Biochemist: The target is the CheY-like receiver region of a bacterial response regulator.

Target sequence: MGYSKLLVVDDEQAFLSVMQKRLSRRGIDVSLAKSGEEAITEITETRDFDVVILDVRMPGLDGIQVLKEIKKISPQTQVIVLTAHPSFEAALEVTNLGAFAYLIKPCDFEELVTKVLQAAARRRRPPGCLSPVLEQQYFEETR

Starting binder, a helical minibinder: NRERLLALFIELLQEVMQEAPDASDEERRRILKIFQKFYKRMMQNGEEPTKEELFEAFERFMEEQ

This is the structural model for those sequences.
């Protein structure tokens, strides 16, 4: 029973520092990357991240390209895209590339924690399994 | 309010894809194409549905496909 391992990718150091502090208090093992290039290096070297929170509007590598590289290197790692500049076309594109979620900044912190935990659970669940919620509800109703 | 409507579409898209976590690349692409058609239809109408109205409209739209 290890902690969920999370990588947060954003070019704003203040955001990274706040996220690391708040998420670690929830028992999440948090690593940080300040660029797409740094994130790819971390994932290539470590390969045990359950979840990546990815800001698509960073200097350097296009965040969509970073998403593609993450899925190539570690297909089981779940990616949550977090953006201050949402668009319908971007939402379709990141979803088609296999992102777990597309969230809009500012995001409610409890909603973000929920999405991270759901994504981490998806990484560890074999394909075809019923969701924990459905199994719980079915079990209770058959009593 | 276009920002509210966009957020609702994004929420709907995520819920739809979470209902099919094991979708193949082909199935995912088909669902996304249908969703894109739905988006264009709703944007042409100019209406501002509630969340429930949008979700119900999508369900009816899916049945027509």

Where does it sit?

Structural biologist: Against the target helix running from Phe88 to Asn96 and the neighbouring strand around Tyr102. Every structure and outcome here is computed, with nothing measured in the lab.

Biochemist: The first step is R60E in the binder. What happens?

Structural biologist: Predicted affinity holds level. Neither arginine nor glutamate at this third-helix position makes steady contact with the target, so the parent sequence stays.

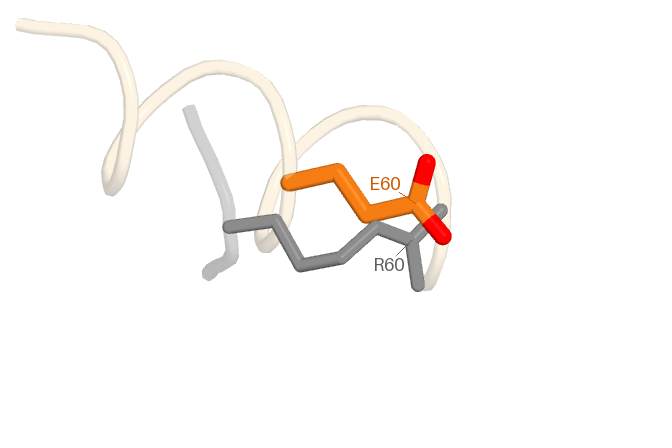
R60E, with no target residue nearby; close-ups show old side chains in gray, new ones in orange and target residues in blue. Each close-up shows one of several predicted models, with close polar atoms joined by dashes; the text counts only contacts that most of the models share.

Biochemist: And P21S with R28K?

Structural biologist: The modelled interface is about as good as before, and neither mutation is kept. The binder's loop residue Pro21 has a backbone hydrogen bond to target Arg122, which serine only grazes. Lysine drops binder Arg28's bond to the target's Asn96 backbone. Both bonds seem dispensable.

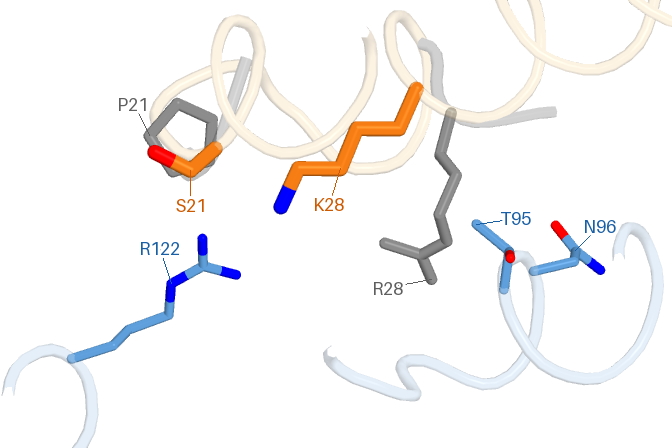
P21S and R28K with target Thr95, Asn96 and Arg122.

Biochemist: What about D25R?

Structural biologist: Predicted affinity is essentially unchanged, so Asp25 stays. This position in the binder's second helix has no lasting target contact with either charge.

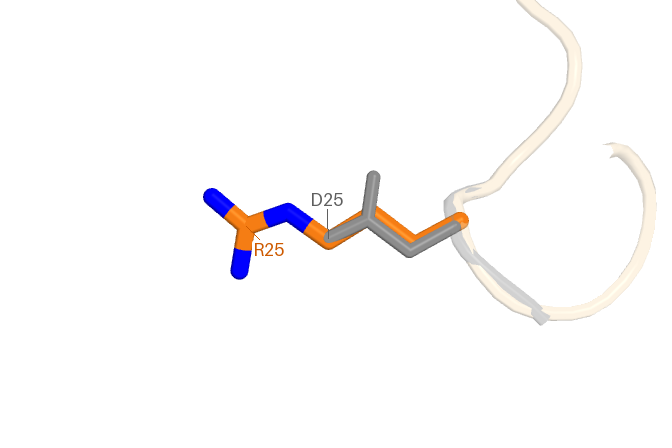
D25R, with the old binder laid onto the new pose and no target residue nearby.

Biochemist: Next, L6F with D22K?

Structural biologist: Predicted affinity falls sharply, and the pair is dropped. In the parent sequence, first-helix Leu6 rests against target Pro86, Ser87 and Phe88, while loop residue Asp22 touches target Pro127. The variant cannot be placed reliably. A ring may crowd leucine's spot, but either mutation could be responsible.

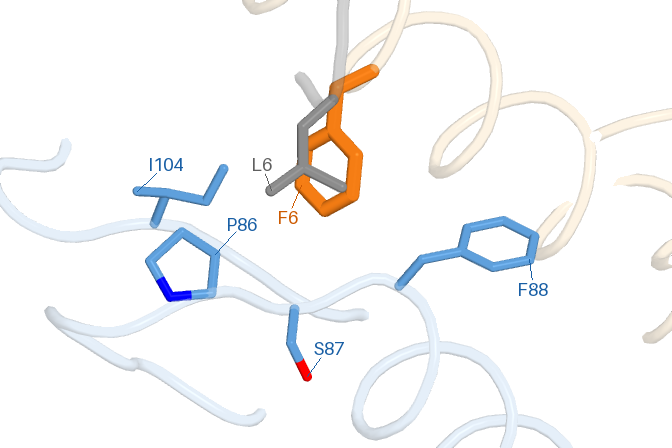
L6F with target Pro86, Ser87, Phe88 and Ile104.

Biochemist: How does M17Q fare?

Structural biologist: The modelled interface deteriorates, so methionine stays. Both side chains lie against target Thr95, and binder Leu32 even gains contact with target Leu92. The contacts don't explain the loss, though a polar amide may suit threonine's methyl group less well.

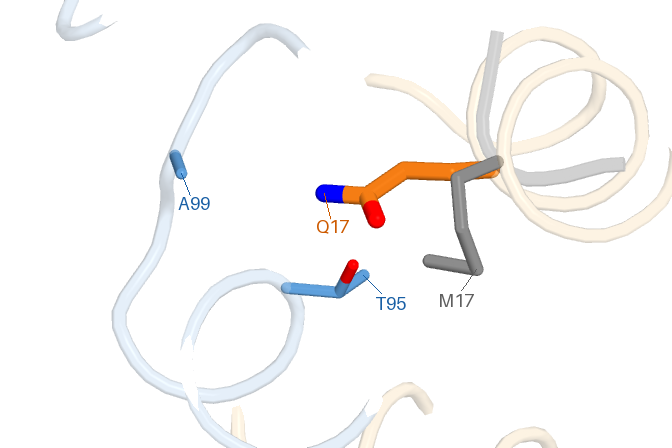
M17Q with target Thr95 and Ala99.

Biochemist: And M17H with P21W?

Structural biologist: Predicted affinity rises, making this the parent sequence. His17 keeps the contact with target Thr95 and hydrogen-bonds to the Ala99 backbone. Where proline offered a backbone bond, Trp21 spreads over target Gln78, Phe100, Arg122 and Pro127, and bonds to the backbone at Arg125 and Gly128.

Binder Gln18 also settles against target Phe100, hydrogen-bonding to its backbone and to Arg122. Binder Phe9 loses touch with target Phe88, and binder Arg28 with Asn96. The broad indole ring plausibly helps, but this step cannot separate the mutations.

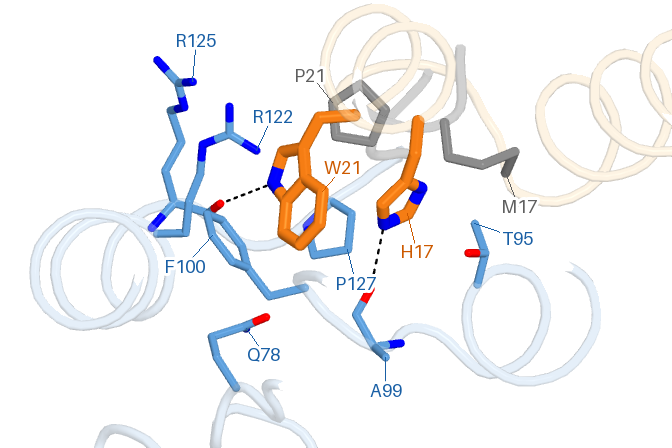
M17H and P21W with target Gln78, Thr95, Ala99, Phe100 and Arg122.

Biochemist: What comes of L6F with Y39D?

Structural biologist: The modelled interface deteriorates badly, and both are discarded. Binder Leu6 and Tyr39 normally both touch target Phe88, but the variant has no dependable placement. Enlarging one neighbour of that ring while making another short and charged probably spoils its nonpolar surroundings.

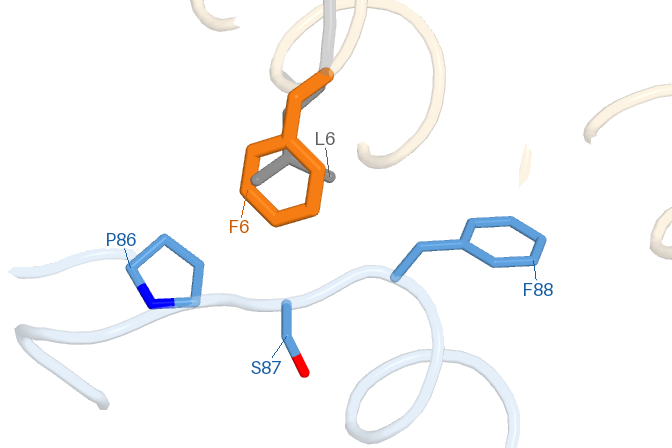
L6F with target Pro86, Ser87 and Phe88, the variant laid onto the earlier design's pose.

Biochemist: Then F9M with Q14N?

Structural biologist: The modelled interface improves, and both enter the parent sequence. Binder position 9 has no steady target contact before or after. The shorter Asn14 retains glutamine's contact with target Ala101 and its hydrogen bond to the Tyr102 backbone, but no longer packs against Tyr102. These contacts leave the gain unexplained.

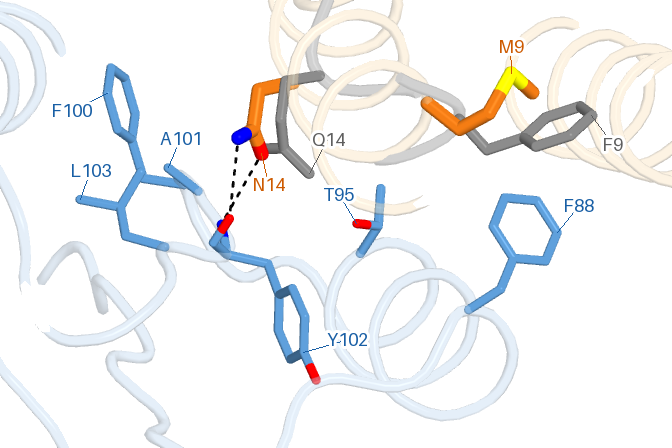
F9M and Q14N with target Phe88, Ala101, Tyr102 and Leu103.

Biochemist: What does Q18F do?

Structural biologist: Predicted affinity falls, so Gln18 remains. Phenylalanine touches target Phe100, Gln118 and Arg122, with a backbone bond to Arg122. Its ring cannot reproduce glutamine's side-chain hydrogen bonds, which suggests that polar pairing is worth more here than extra packing.

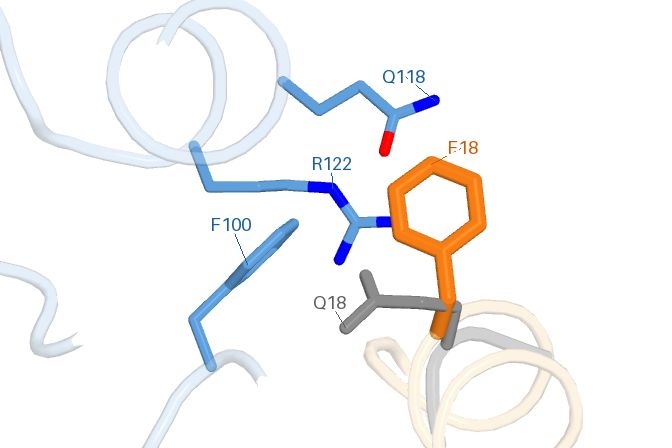
Q18F with target Phe100, Gln118 and Arg122.

Biochemist: And I10P with Q18K?

Structural biologist: Predicted affinity drops steeply, and neither is retained. Binder Ile10's packing against target Ala91 and Tyr102 disappears, as do Gln18's contacts. The binder shifts, with Met9 reaching target Phe88 as Leu6 leaves it. Proline may distort the first helix, and lysine may be repelled by target Arg122.

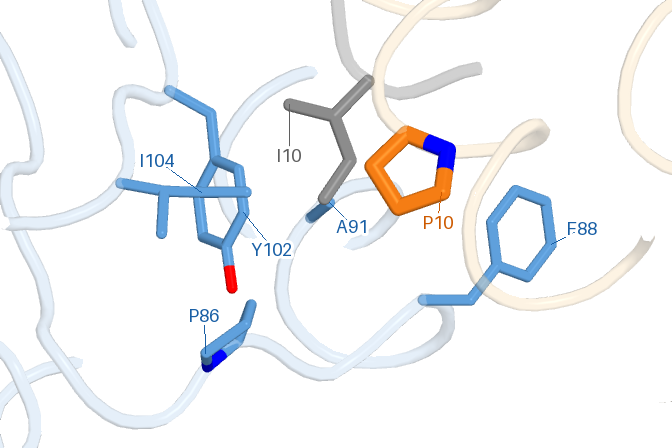
I10P with target Pro86, Phe88, Ala91, Tyr102 and Ile104.

Biochemist: How about A57Q?

Structural biologist: The modelled interface neither gains nor loses much, and Ala57 stays. Neither side chain engages the target from the binder's third helix.

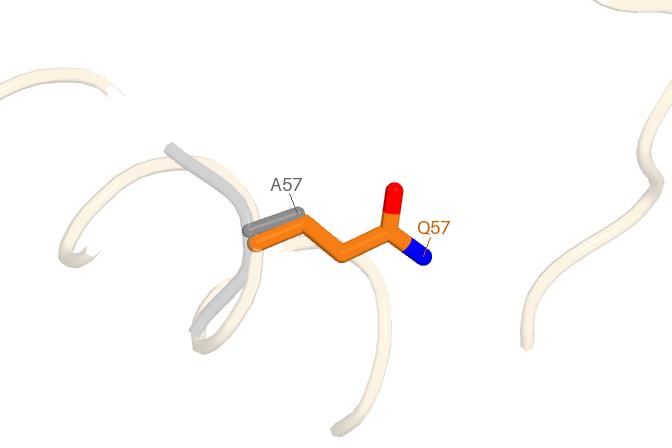
A57Q, with no target residue close enough to draw.

Biochemist: Now L13Y with Q18D?

Structural biologist: There is a large fall in predicted affinity, so the parent sequence stands. Binder Leu13 sits against target Ala91 and Leu92, whereas tyrosine meets Phe88, Leu92 and Thr95. Asp18 forms a salt bridge with target Arg122 but loses hold of Phe100. Tyrosine may be too bulky, aspartate too short, or both.

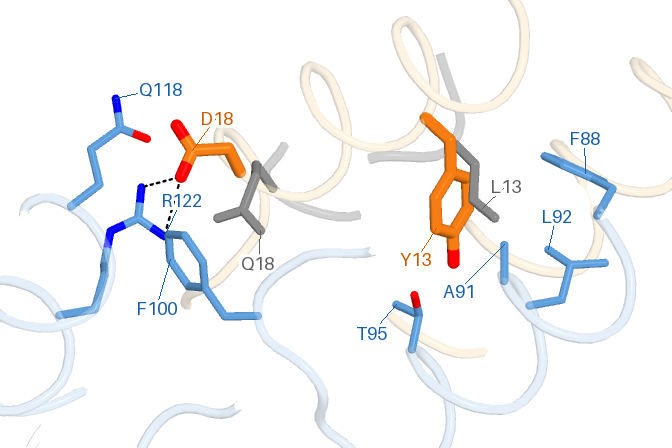
L13Y and Q18D with target Phe88, Ala91, Leu92, Thr95, Phe100 and Arg122.

Biochemist: What about L6Y with H17F?

Structural biologist: The modelled interface deteriorates severely, and the pair is set aside. Tyr6 hydrogen-bonds to the target's Phe88 backbone but gives up Pro86. Phe17 keeps target Thr95 without histidine's bond to Ala99. Binder Gln18 trades its side-chain bonds to target Phe100 and Arg122 for one to Lys115, which also pairs with binder Glu15. The larger rings may disturb how the helix sits.

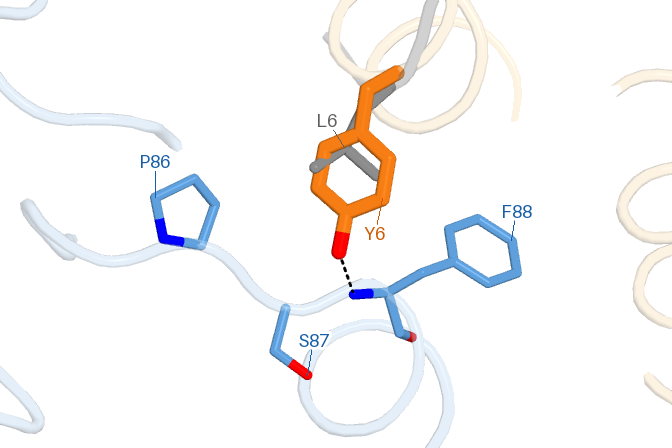
L6Y with target Pro86, Ser87 and Phe88.

Biochemist: And I10Y with L32V?

Structural biologist: Predicted affinity falls a long way, so neither carries forward. Tyr10 keeps isoleucine's partners and adds target Pro86, Ser87, Phe88 and Ile104, but binder Leu6 loses Phe88 and Trp21 loses Phe100. In the binder's second helix, Val32 keeps target Asn96 while exchanging Thr95 for Leu92. Tyrosine may gain its contacts by displacing its neighbours, though valine's shorter reach could also matter.

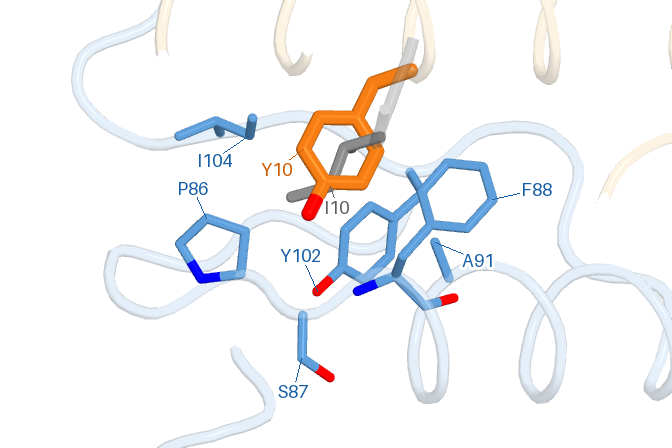
I10Y with target Pro86, Ser87, Phe88, Ala91, Tyr102 and Ile104.

Biochemist: What happens with H17M?

Structural biologist: Predicted affinity rises, and this becomes the parent sequence. Methionine keeps target Thr95, while histidine's bond to Ala99 goes, along with binder Gln18's side-chain bond to Arg122. Binder Met9, Ile10 and Leu13 all gain contact with target Phe88, so a flexible nonpolar side chain may let the helix seat better. This also suggests that Trp21 drove the earlier paired gain, although the surrounding sequence has since changed.

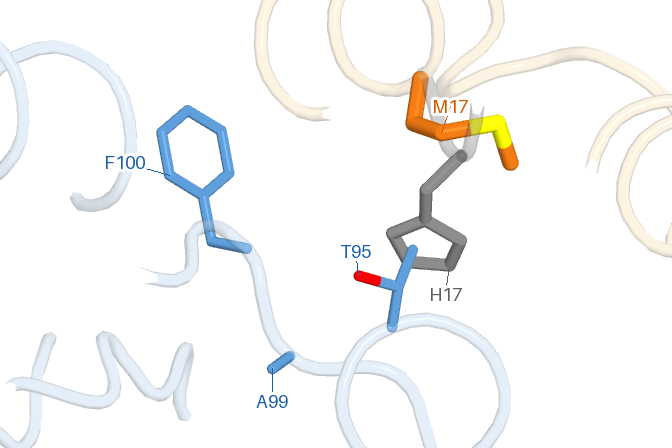
H17M with target Thr95, Ala99 and Phe100.

Biochemist: And L6I with L32A?

Structural biologist: The modelled interface deteriorates greatly, and both leucines stay. Ile6 only brushes target Phe88, losing Pro86 and Ser87. Ala32 loses target Thr95 and scarcely reaches Leu92 and Asn96. Binder Ile10 moves from target Phe88 and Ile104 to Ala91. Altered branching and a shortened side chain probably both loosen the packing.

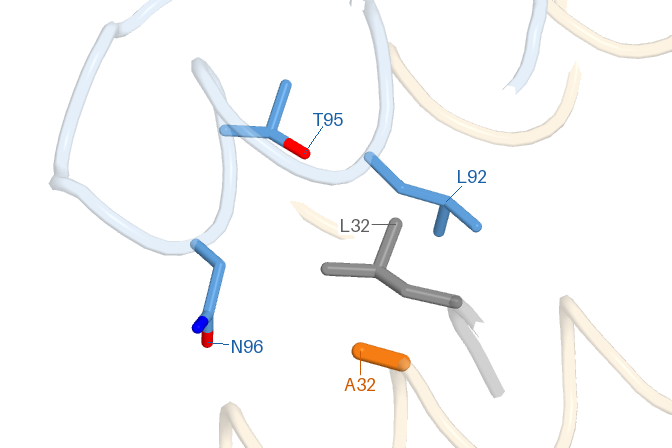
L32A with target Leu92, Thr95 and Asn96.

Biochemist: Which design is best overall?

Structural biologist: The one carrying F9M, Q14N and P21W, with Met17 restored. Its interface is confidently modelled, and its predicted affinity is far above the starting design's.

Final sequence: NRERLLALMIELLNEVMQEAWDASDEERRRILKIFQKFYKRMMQNGEEPTKEELFEAFERFMEEQ

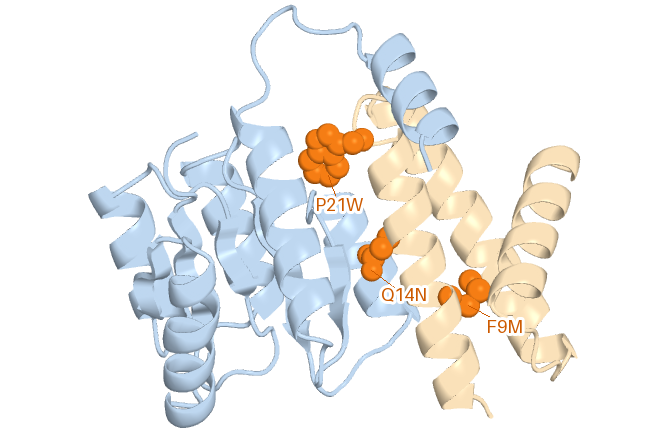
The final complex, with the target pale blue, the binder pale orange and side chains that differ from the start as orange spheres.

Biochemist: So what does this target want from a binder?

Structural biologist: The predictions favor a nonpolar cradle around target Phe88, built from binder Leu6, Met9, Ile10, Leu13, Phe35 and Tyr39, with Met17 and Leu32 covering target Thr95. Along the target's strand edge they favor amides, with binder Asn14 and Gln18 hydrogen-bonding to the backbone of Tyr102 and Phe100. Beyond that, binder Trp21 supplies a broad ring against target Gln78 and Arg122.

Single mutations argue against glutamine or histidine at binder position 17 and phenylalanine at 18. Paired mutations, where blame is less certain, warn against rings at 6, 10 and 13, isoleucine at 6, proline at 10, charges at 18 and 39, and smaller residues at 32. The changes at 25, 57 and 60, away from the interface, make little predicted difference.